Mutating a minibinder against a TetR/AcrR family regulator

The target is a TetR/AcrR family transcriptional regulator from Alphaproteobacteria.

Target sequence: MQKTLPFFVSESDPPAKRAILTAALELFATRGVDGVTIRDIASETGFTNPAMFRHFRSKEDLAQNLFEVCYRRLAHNFLEPGITLHALFERGLVLIEESPESVHFLIENLGRYWHALPADVRAHSLLGSMRRLIQAEQRAGRVRPDADPNLAAALVLGMLGQIARMAHFKELSKPPSALAASLFNLINRGLGA

Starting binder sequence: MSRREDEERRRRYELDAEDYIAYLKQEFAELSRAEKVALAVEFIETLPEQYRPSLLRRMLRAL

A model of the two together, with the target as the first chain:
């Protein structure tokens, strides 16, 4: 049976749009948005350069749309009631392993496209969600009470961001999931109660 | 950013603008120049602000 579609395409999307989104995300993650032309994306899909504009208004709109989808995928993971920092971190590594380009693209463009996100998405920021998780972990006794929750959130998200970059550029010798215990042990030496 | 990297980035946006003009000419041949200009303005407004004036001038010359 054919595998499920990548999370950043819809089952209702035409095959052409799916091909465009897939090629664009890979190129944006590798070269940055400003380093990619419509011609580069077209060459990966087989469309003529002008025909690309039948499917999206511009490169920036395409990047904004991809950014939102990638953001929602990550932000959704904080919604599980009672999720622990350890479980969230392991899930983050799985998400990186499944689509390192999507996580790397997200992190590299967070400042650029934050303002374009819908208000309902911005209400559940990744940094704010991680801060709240850290605070819950402090109340539960798993994270030391004197850690600054904002700095702890930055530490965890920063590490995940670097792992995503390394995975995307094939700079890891092991899959991210295989590194989970060693990486979380490093985090826990700094944050553990 | 180096001057060379900035010029390369600008050229990439110029290529996109060129392809968008071709799109307008191929898919919207029946539109007046004024109508194509309106579409080109909408396209340019999606792009980073620093490139908009020069790209607009370039696109208007091509239309």
């Amino acid at each position: 049976m054919q595998k499920t579609l990548p999370f950043f395409v819809s089952e209702s999307d035409p095959p052409a749009k799916r091909a465009i989104l897939t090629a664009a995300l890979e190129l944006f993650a590798t070269r940055g948005v400003d380093g990619v032309t419509i011609r580069d994306i077209a060459s990966e899909t087989g469309f003529t350069n002008p025909a690309m504009f039948r499917h999206f208004r511009s490169k920036e709109d395409l990047a904004q749309n991809l950014f939102e989808v990638c953001y929602r995928r990550l932000a959704h993971n904080f919604l599980e009631p009672g999720i622990t920092l350890h479980a969230l971190f392991e899930r983050g590594l799985v998400l990186i392993e499944e689509s390192p380009e999507s996580v790397h693209f997200l992190i590299e463009n967070l400042g650029r496209y934050w303002h374009a996100l819908p208000a309902d998405v911005r209400a559940h920021s990744l940094l704010g969600s991680m801060r709240r998780l850290i605070q819950a972990e402090q109340r539960a006794g798993r994270v030391r009470p004197d850690a600054d929750p904002n700095l702890a959130a930055a530490l965890v998200l920063g590490m995940l961001g670097q792992i995503a970059r390394m995975a995307h550029f094939k700079e890891l010798s092991k899959p991210p999931s295989a590194l989970a215990a060693s990486l979380f042990n490093l985090i826990n030496r700094g944050l553990g109660a | 950013m180096s001057r060379r990297e900035d010029e390369e980035r600008r050229r990439r946006y110029e290529l996109d603008a060129e392809d968008y003009i071709a799109y307008l000419k191929q898919e919207f041949a029946e539109l007046s120049r004024a109508e194509k200009v309106a579409l080109a303005v909408e396209f340019i407004e999606t792009l980073p602000e620093q490139y908009r004036p020069s790209l607009l001038r370039r696109m208007l010359r091509a239309l």

All structures and effects on binding described here are computed predictions, not measurements.

1. In the p.Arg9Asn and p.Asp19Ile variant, the binder's predicted hold on the target is far weaker than the starting design's. Both positions sit on the binder's first helix, where Arg9 forms a salt bridge with target Asp34, and Asp19 forms one with target Arg39 while touching Asn49. Neither replacement carries a charge to continue those pairings, and the variant has no reliable placement on the target.

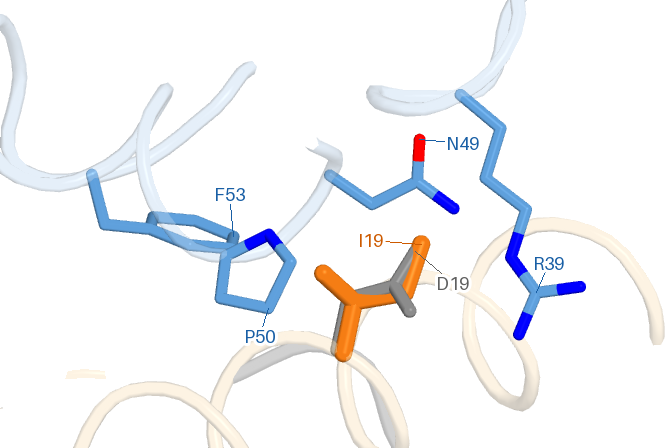
The p.Asp19Ile mutation overlaid on the earlier pose, with the old side chain gray, the new one orange and target Arg39, Asn49, Pro50 and Phe53 blue. These views use one predicted model apiece and draw its polar contacts as dashes; the discussion ignores those that don't recur across predictions.

2. On this prediction, p.Arg12Ser, p.Asp16Trp and p.Asp19Tyr would make binding much weaker. In the starting binder, Arg12 hydrogen bonds to the target backbone at Asp34, and Asp16 does so at Ile38. Serine may be too short to reach, while the aromatic rings may crowd spaces that suit small acids. No dependable pose emerges to tell these effects apart.

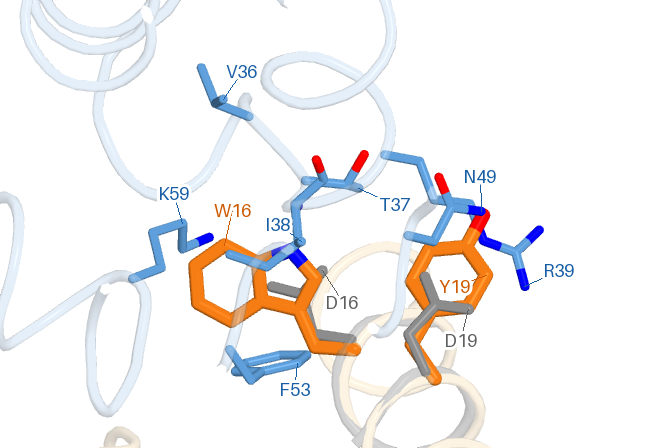
The p.Asp16Trp and p.Asp19Tyr mutations on the earlier pose, near target Thr37, Ile38, Arg39 and Asn49.

3. With p.Arg9Tyr and p.Arg12Lys, binding is expected to fall sharply relative to the starting design. Both binder arginines engage target Asp34, and Arg12 also lies against target Gly35 and Thr37. Tyrosine gives up the salt bridge, and lysine keeps a positive charge but lacks arginine's flat hydrogen-bonding head. Either loss could explain why the binder's position becomes uncertain.

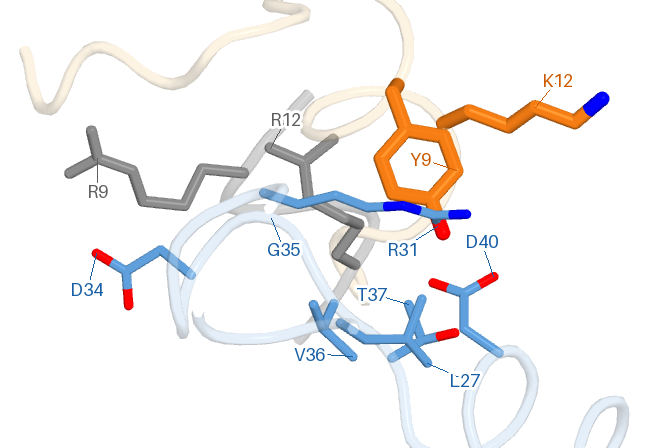
The p.Arg12Lys and p.Arg9Tyr mutations on the earlier pose, near target Asp34, Gly35 and Thr37.

4. In the p.Asp16Ser and p.Glu27Ser variant, the modelled hold on the target is far weaker. Binder Asp16 normally nestles against target Thr37 and Ile38, while binder Glu27, farther along the same helix, forms a salt bridge with target Arg54. Short, neutral serines probably cannot stand in for these acids, and the prediction settles on no clear arrangement.

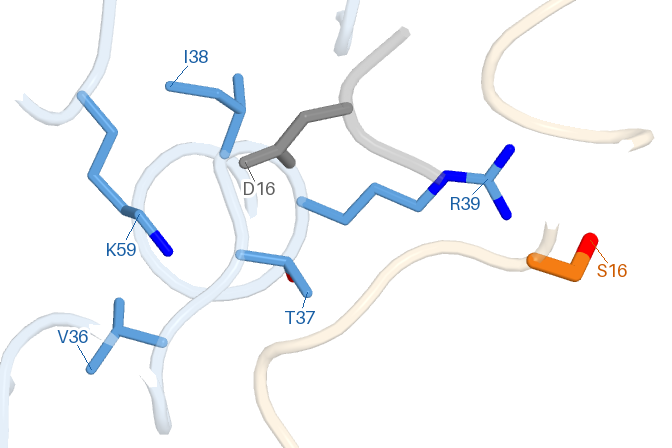
The p.Asp16Ser mutation on the earlier pose, near target Thr37, Ile38 and Lys59.

5. On this prediction, p.Glu18Asp, p.Ala22Arg and p.Glu27Asp would weaken binding greatly. Beforehand, binder Glu18 and Glu27 pair with target Arg39 and Arg54, and binder Ala22 rests on target Pro50. Afterwards the binder sits differently: its positions 18 and 22 make no lasting contact, and its Asp27 meets target Ile38, Ser58 and Lys59, hydrogen bonding to the Lys59 backbone. Shorter acids, a bulky arginine or both may disfavor the original fit.

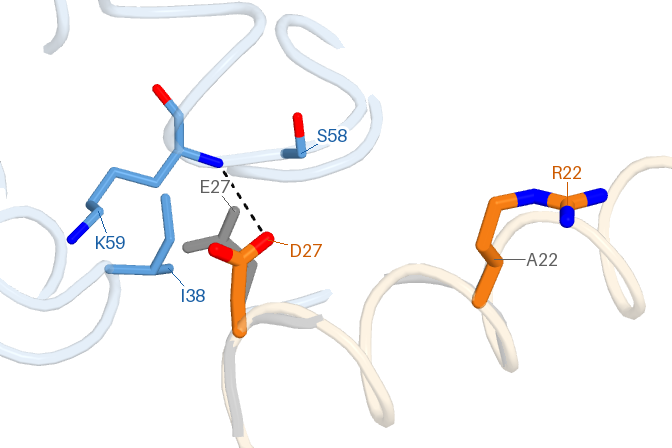
The p.Glu27Asp and p.Ala22Arg mutations, with the old binder laid onto the new pose, and target Ile38, Ser58 and Lys59.

6. With p.Ile21Val and p.Glu42Arg, binding is expected to increase relative to the starting design. Binder position 21 has no steady contact before or after, and the new Arg42, on the second helix, only grazes target Arg57. Binder Ala22 and Gln26 even lose their packing against target Pro50, so the contacts do not explain the gain. Both mutations are carried forward in the best design so far.

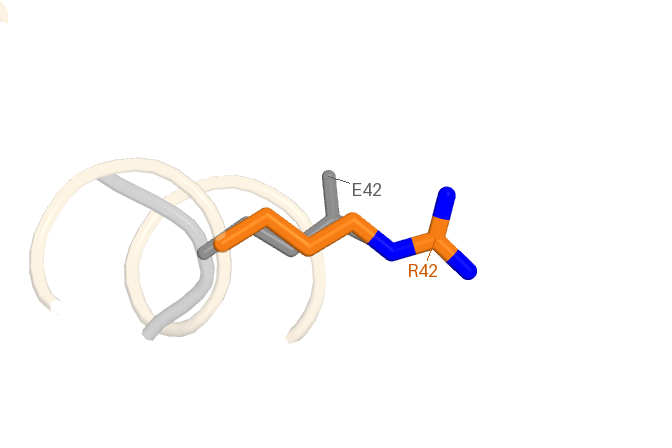
The p.Glu42Arg mutation, with no target residue close enough to draw.

7. In the p.Arg12Glu and p.Thr46Arg variant, the predicted hold is much weaker than in the best design so far. Glutamate cannot donate the hydrogen bond that binder Arg12 gives to the backbone of target Asp34, and it brings like charges together. On the binder's second helix, Thr46 bonds to target Ser58 and touches Arg57, which could repel an incoming arginine. The variant cannot be placed with confidence.

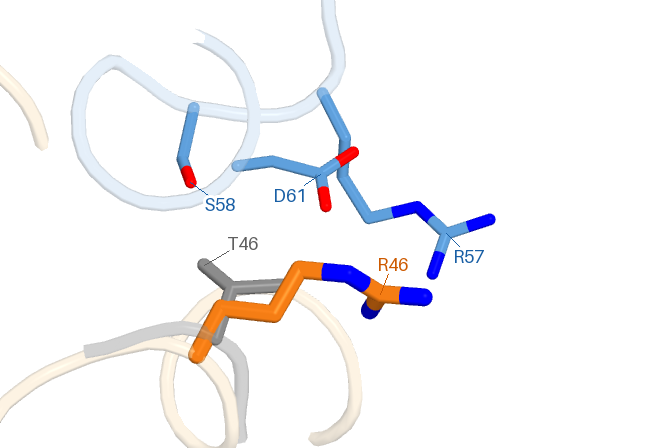
The p.Thr46Arg mutation on the earlier pose, near target Arg57, Ser58 and Asp61.

8. On this prediction, p.Asp16His and p.Asp19Asn would make binding far weaker. Binder Asp16 accepts a backbone hydrogen bond from target Ile38, and binder Asp19 now pairs with target Arg39, bonds to Asn49 and touches Phe53. Asparagine preserves the shape without the charge, while histidine changes both. No trustworthy pose results, which suggests that at least one of these acids matters.

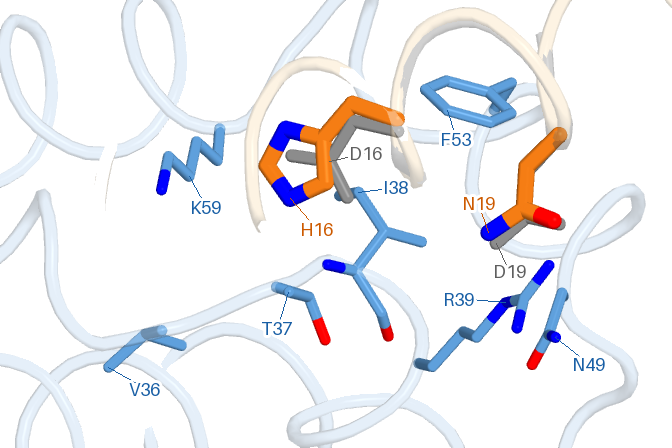
The p.Asp16His and p.Asp19Asn mutations on the earlier pose, near target Ile38, Arg39, Asn49 and Phe53.

9. With p.Tyr20Met and p.Gln26Glu, binding is expected to decrease relative to the best design so far. Binder Met20 still lies against target Phe53, though a flexible chain may match that ring less well than tyrosine does. Binder Gln26 only brushes target Pro50 and Arg54, and its replacement brushes just Pro50. Either mutation could be responsible.

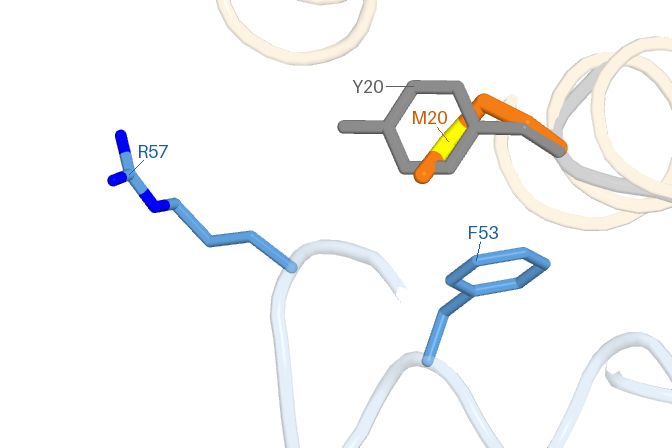
The p.Tyr20Met mutation beside target Phe53 and Arg57.

10. In the p.Leu15Lys and p.Asp16Ser variant, the computed hold on the target is far weaker. Binder Leu15 skims target Thr37 and Arg39, so lysine would put one positive charge near another. As in round 4, serine at binder position 16 accompanies an unresolved pose. That points toward a need for the aspartate, although neither round changes it alone.

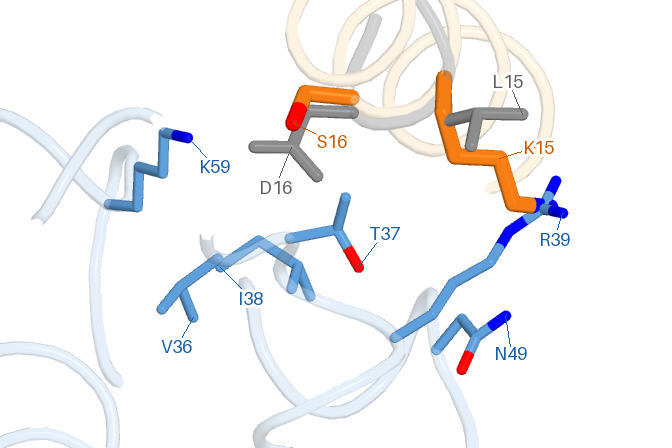
The p.Asp16Ser and p.Leu15Lys mutations on the earlier pose, near target Thr37, Ile38 and Arg39.

11. On this prediction, p.Arg9Gln, p.Lys36Leu and p.Arg42Glu would make binding weaker. Binder Gln9 stays against target Asp34, trading the salt bridge for a hydrogen bond. On the binder's second helix, position 36 makes no regular contact either way, and position 42 still grazes target Arg57. The lost charge pair is the most visible change, but it need not be the cause.

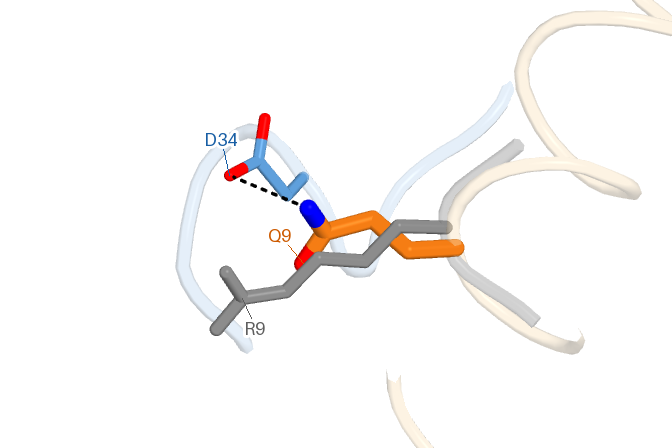
The p.Arg9Gln mutation beside target Asp34.

12. With p.Asp19Ala, p.Tyr23Pro and p.Arg42Pro, binding is expected to drop steeply. Alanine removes the binder's acid facing target Arg39, and the loss of binder Tyr23 removes a ring that spans target Pro50, Phe53 and Arg54. Both prolines also land in helices, which they tend to disrupt. The lack of a credible pose may therefore reflect damage to the fold as well as the interface.

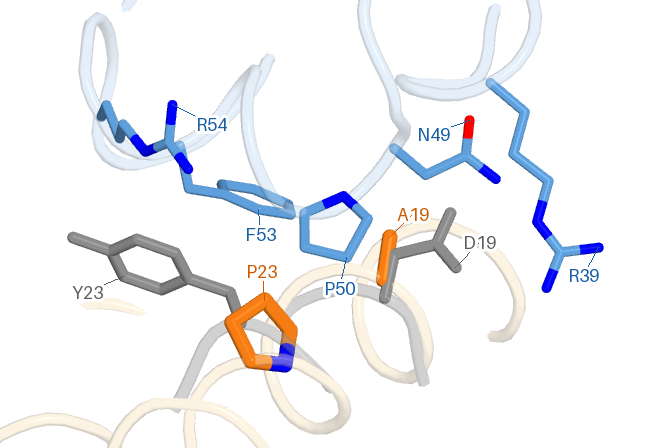
The p.Asp19Ala and p.Tyr23Pro mutations on the earlier pose, near target Arg39, Pro50, Phe53 and Arg54.

13. In the p.Thr46Ile and p.Pro48Ala variant, the predicted hold is much weaker. Isoleucine lacks the hydroxyl of binder Thr46, a hydrogen-bond partner of target Ser58. Binder Pro48 leans on target Glu60 from a loop, which alanine may loosen. These remain inferences, because the variant's position on the target is uncertain.

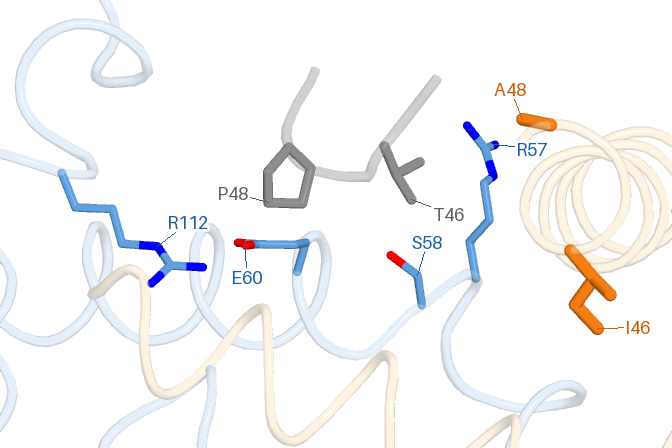
The p.Thr46Ile and p.Pro48Ala mutations on the earlier pose, near target Arg57, Ser58 and Glu60.

14. On this prediction, p.Arg9Gln, p.Arg42Glu and p.Leu55Ile would make binding stronger. Binder Gln9 touches target Asp34 without a salt bridge, Glu42 grazes target Arg57, and position 55, on the third helix, remains off the interface. Elsewhere in the binder, Asp16 gains a salt bridge with target Lys59, and Ala22 and Gln26 return to target Pro50. Binder Tyr13 loses hydrogen bonds to target Glu60 and Arg112, and binder Thr46 stops resting on target Arg57. This variant differs from round 11 only in keeping Lys36 and taking Ile55, so one or both may help by adjusting the binder's own structure. All three mutations are carried forward.

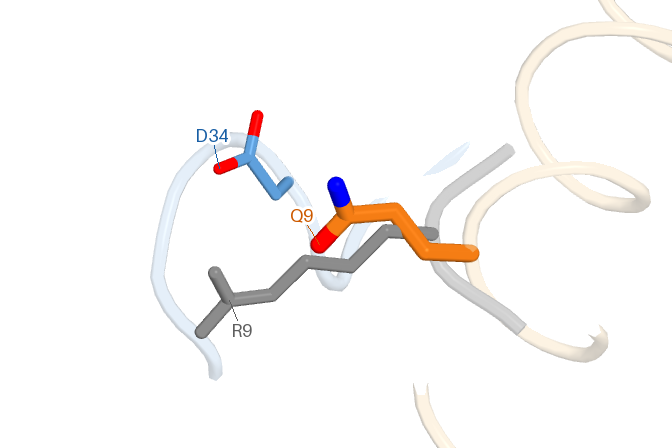
The p.Arg9Gln mutation next to target Asp34.

15. With p.Lys36Leu and p.Leu47Ala, binding is expected to fall far below that of the best design so far. Neither binder position steadily touches the target, before or after. Yet the binder's Asp16 and Glu18 lose their salt bridges to target Lys59 and Arg39, and its Ala22 leaves target Pro50, although its Asp19 gains a hydrogen bond to target Asn49. The second helix and the loop holding position 47 may help position the binding face.

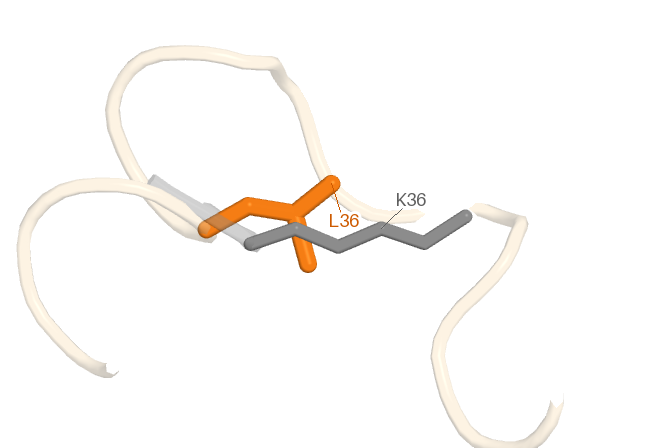
The p.Lys36Leu mutation, with no target residue near enough to show.

16. In the p.Leu15Gln and p.Tyr51Phe variant, the modelled hold is far weaker. Binder Gln15 lies against target Arg39, as leucine does, and position 51 on the third helix stays off the interface. The same salt bridges and Pro50 contact disappear as in round 15. Binder Asp19 gains a hydrogen bond to target Asn49 and contact with Phe53, apparently without making up the loss.

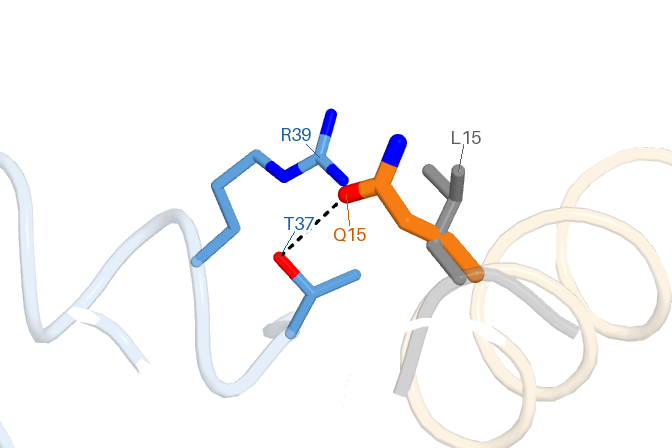
The p.Leu15Gln mutation beside target Thr37 and Arg39.

17. On this prediction, p.Asp6Ile and p.Tyr51Phe would make binding weaker. These positions, on the binder's first and third helices, make no persistent target contact in either form, so the contacts offer no explanation. The shared p.Tyr51Phe could contribute here and in round 16, but it is never tested alone.

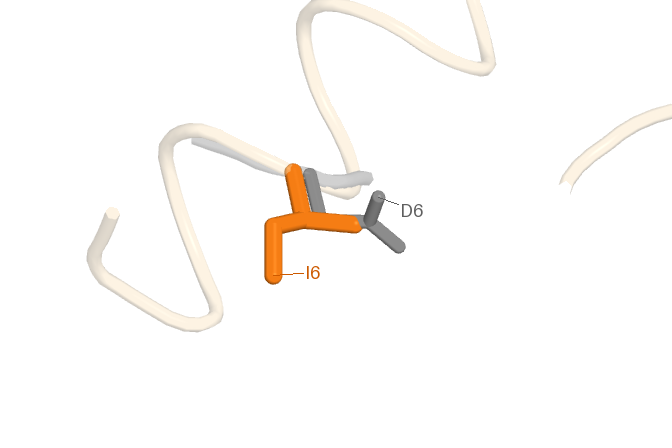
The p.Asp6Ile mutation, with no target residue within drawing range.

The best design overall comes from round 14 and is predicted to bind far better than the start. It carries p.Arg9Gln, p.Ile21Val and p.Leu55Ile, with position 42 back at its original glutamate.

Final binder sequence: MSRREDEEQRRRYELDAEDYVAYLKQEFAELSRAEKVALAVEFIETLPEQYRPSILRRMLRAL

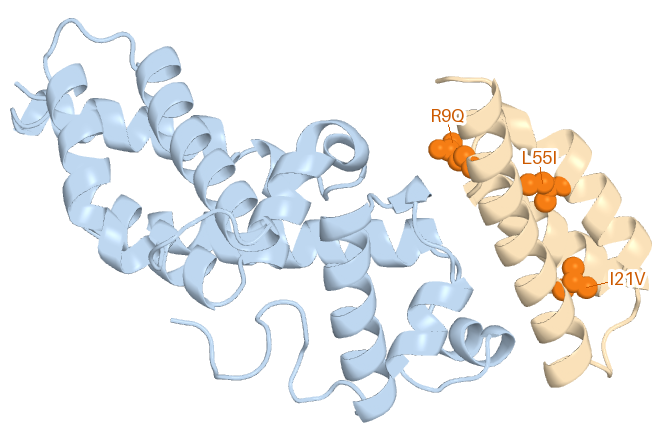
The whole final complex, with the target pale blue, the binder pale orange and the side chains that differ from the start as orange spheres.

The predictions favor a binder whose first helix presents acids to the target's positive charges: Asp16 to target Lys59 and the Ile38 backbone, Glu18 and Asp19 to target Arg39, and Glu27 to target Arg54. Around target Asp34, they favor hydrogen-bond donors, the binder's Arg12 and Tyr13, while glutamine can serve at position 9. The binder's aromatic Tyr20, Tyr23 and Phe43 gather around target Phe53. Its small Ala22 and neutral Gln26 meet target Pro50, its Leu15 lies against target Arg39, and its Thr46 sits against target Ser58. Because mutations always come in groups, and binder Tyr13 and Phe43 are never varied, these individual preferences are inferred.

The predictions disfavor combinations that neutralize or enlarge the binder's Asp16 and Asp19, replace its Arg12 or Thr46, shorten its interface glutamates or put proline in its helices. Both predicted gains leave the central contact residues in place and include a conservative hydrophobic swap off the interface. Such outlying positions still call for care, since every variant that changes binder Lys36, Leu47 or Tyr51 is expected to bind less well.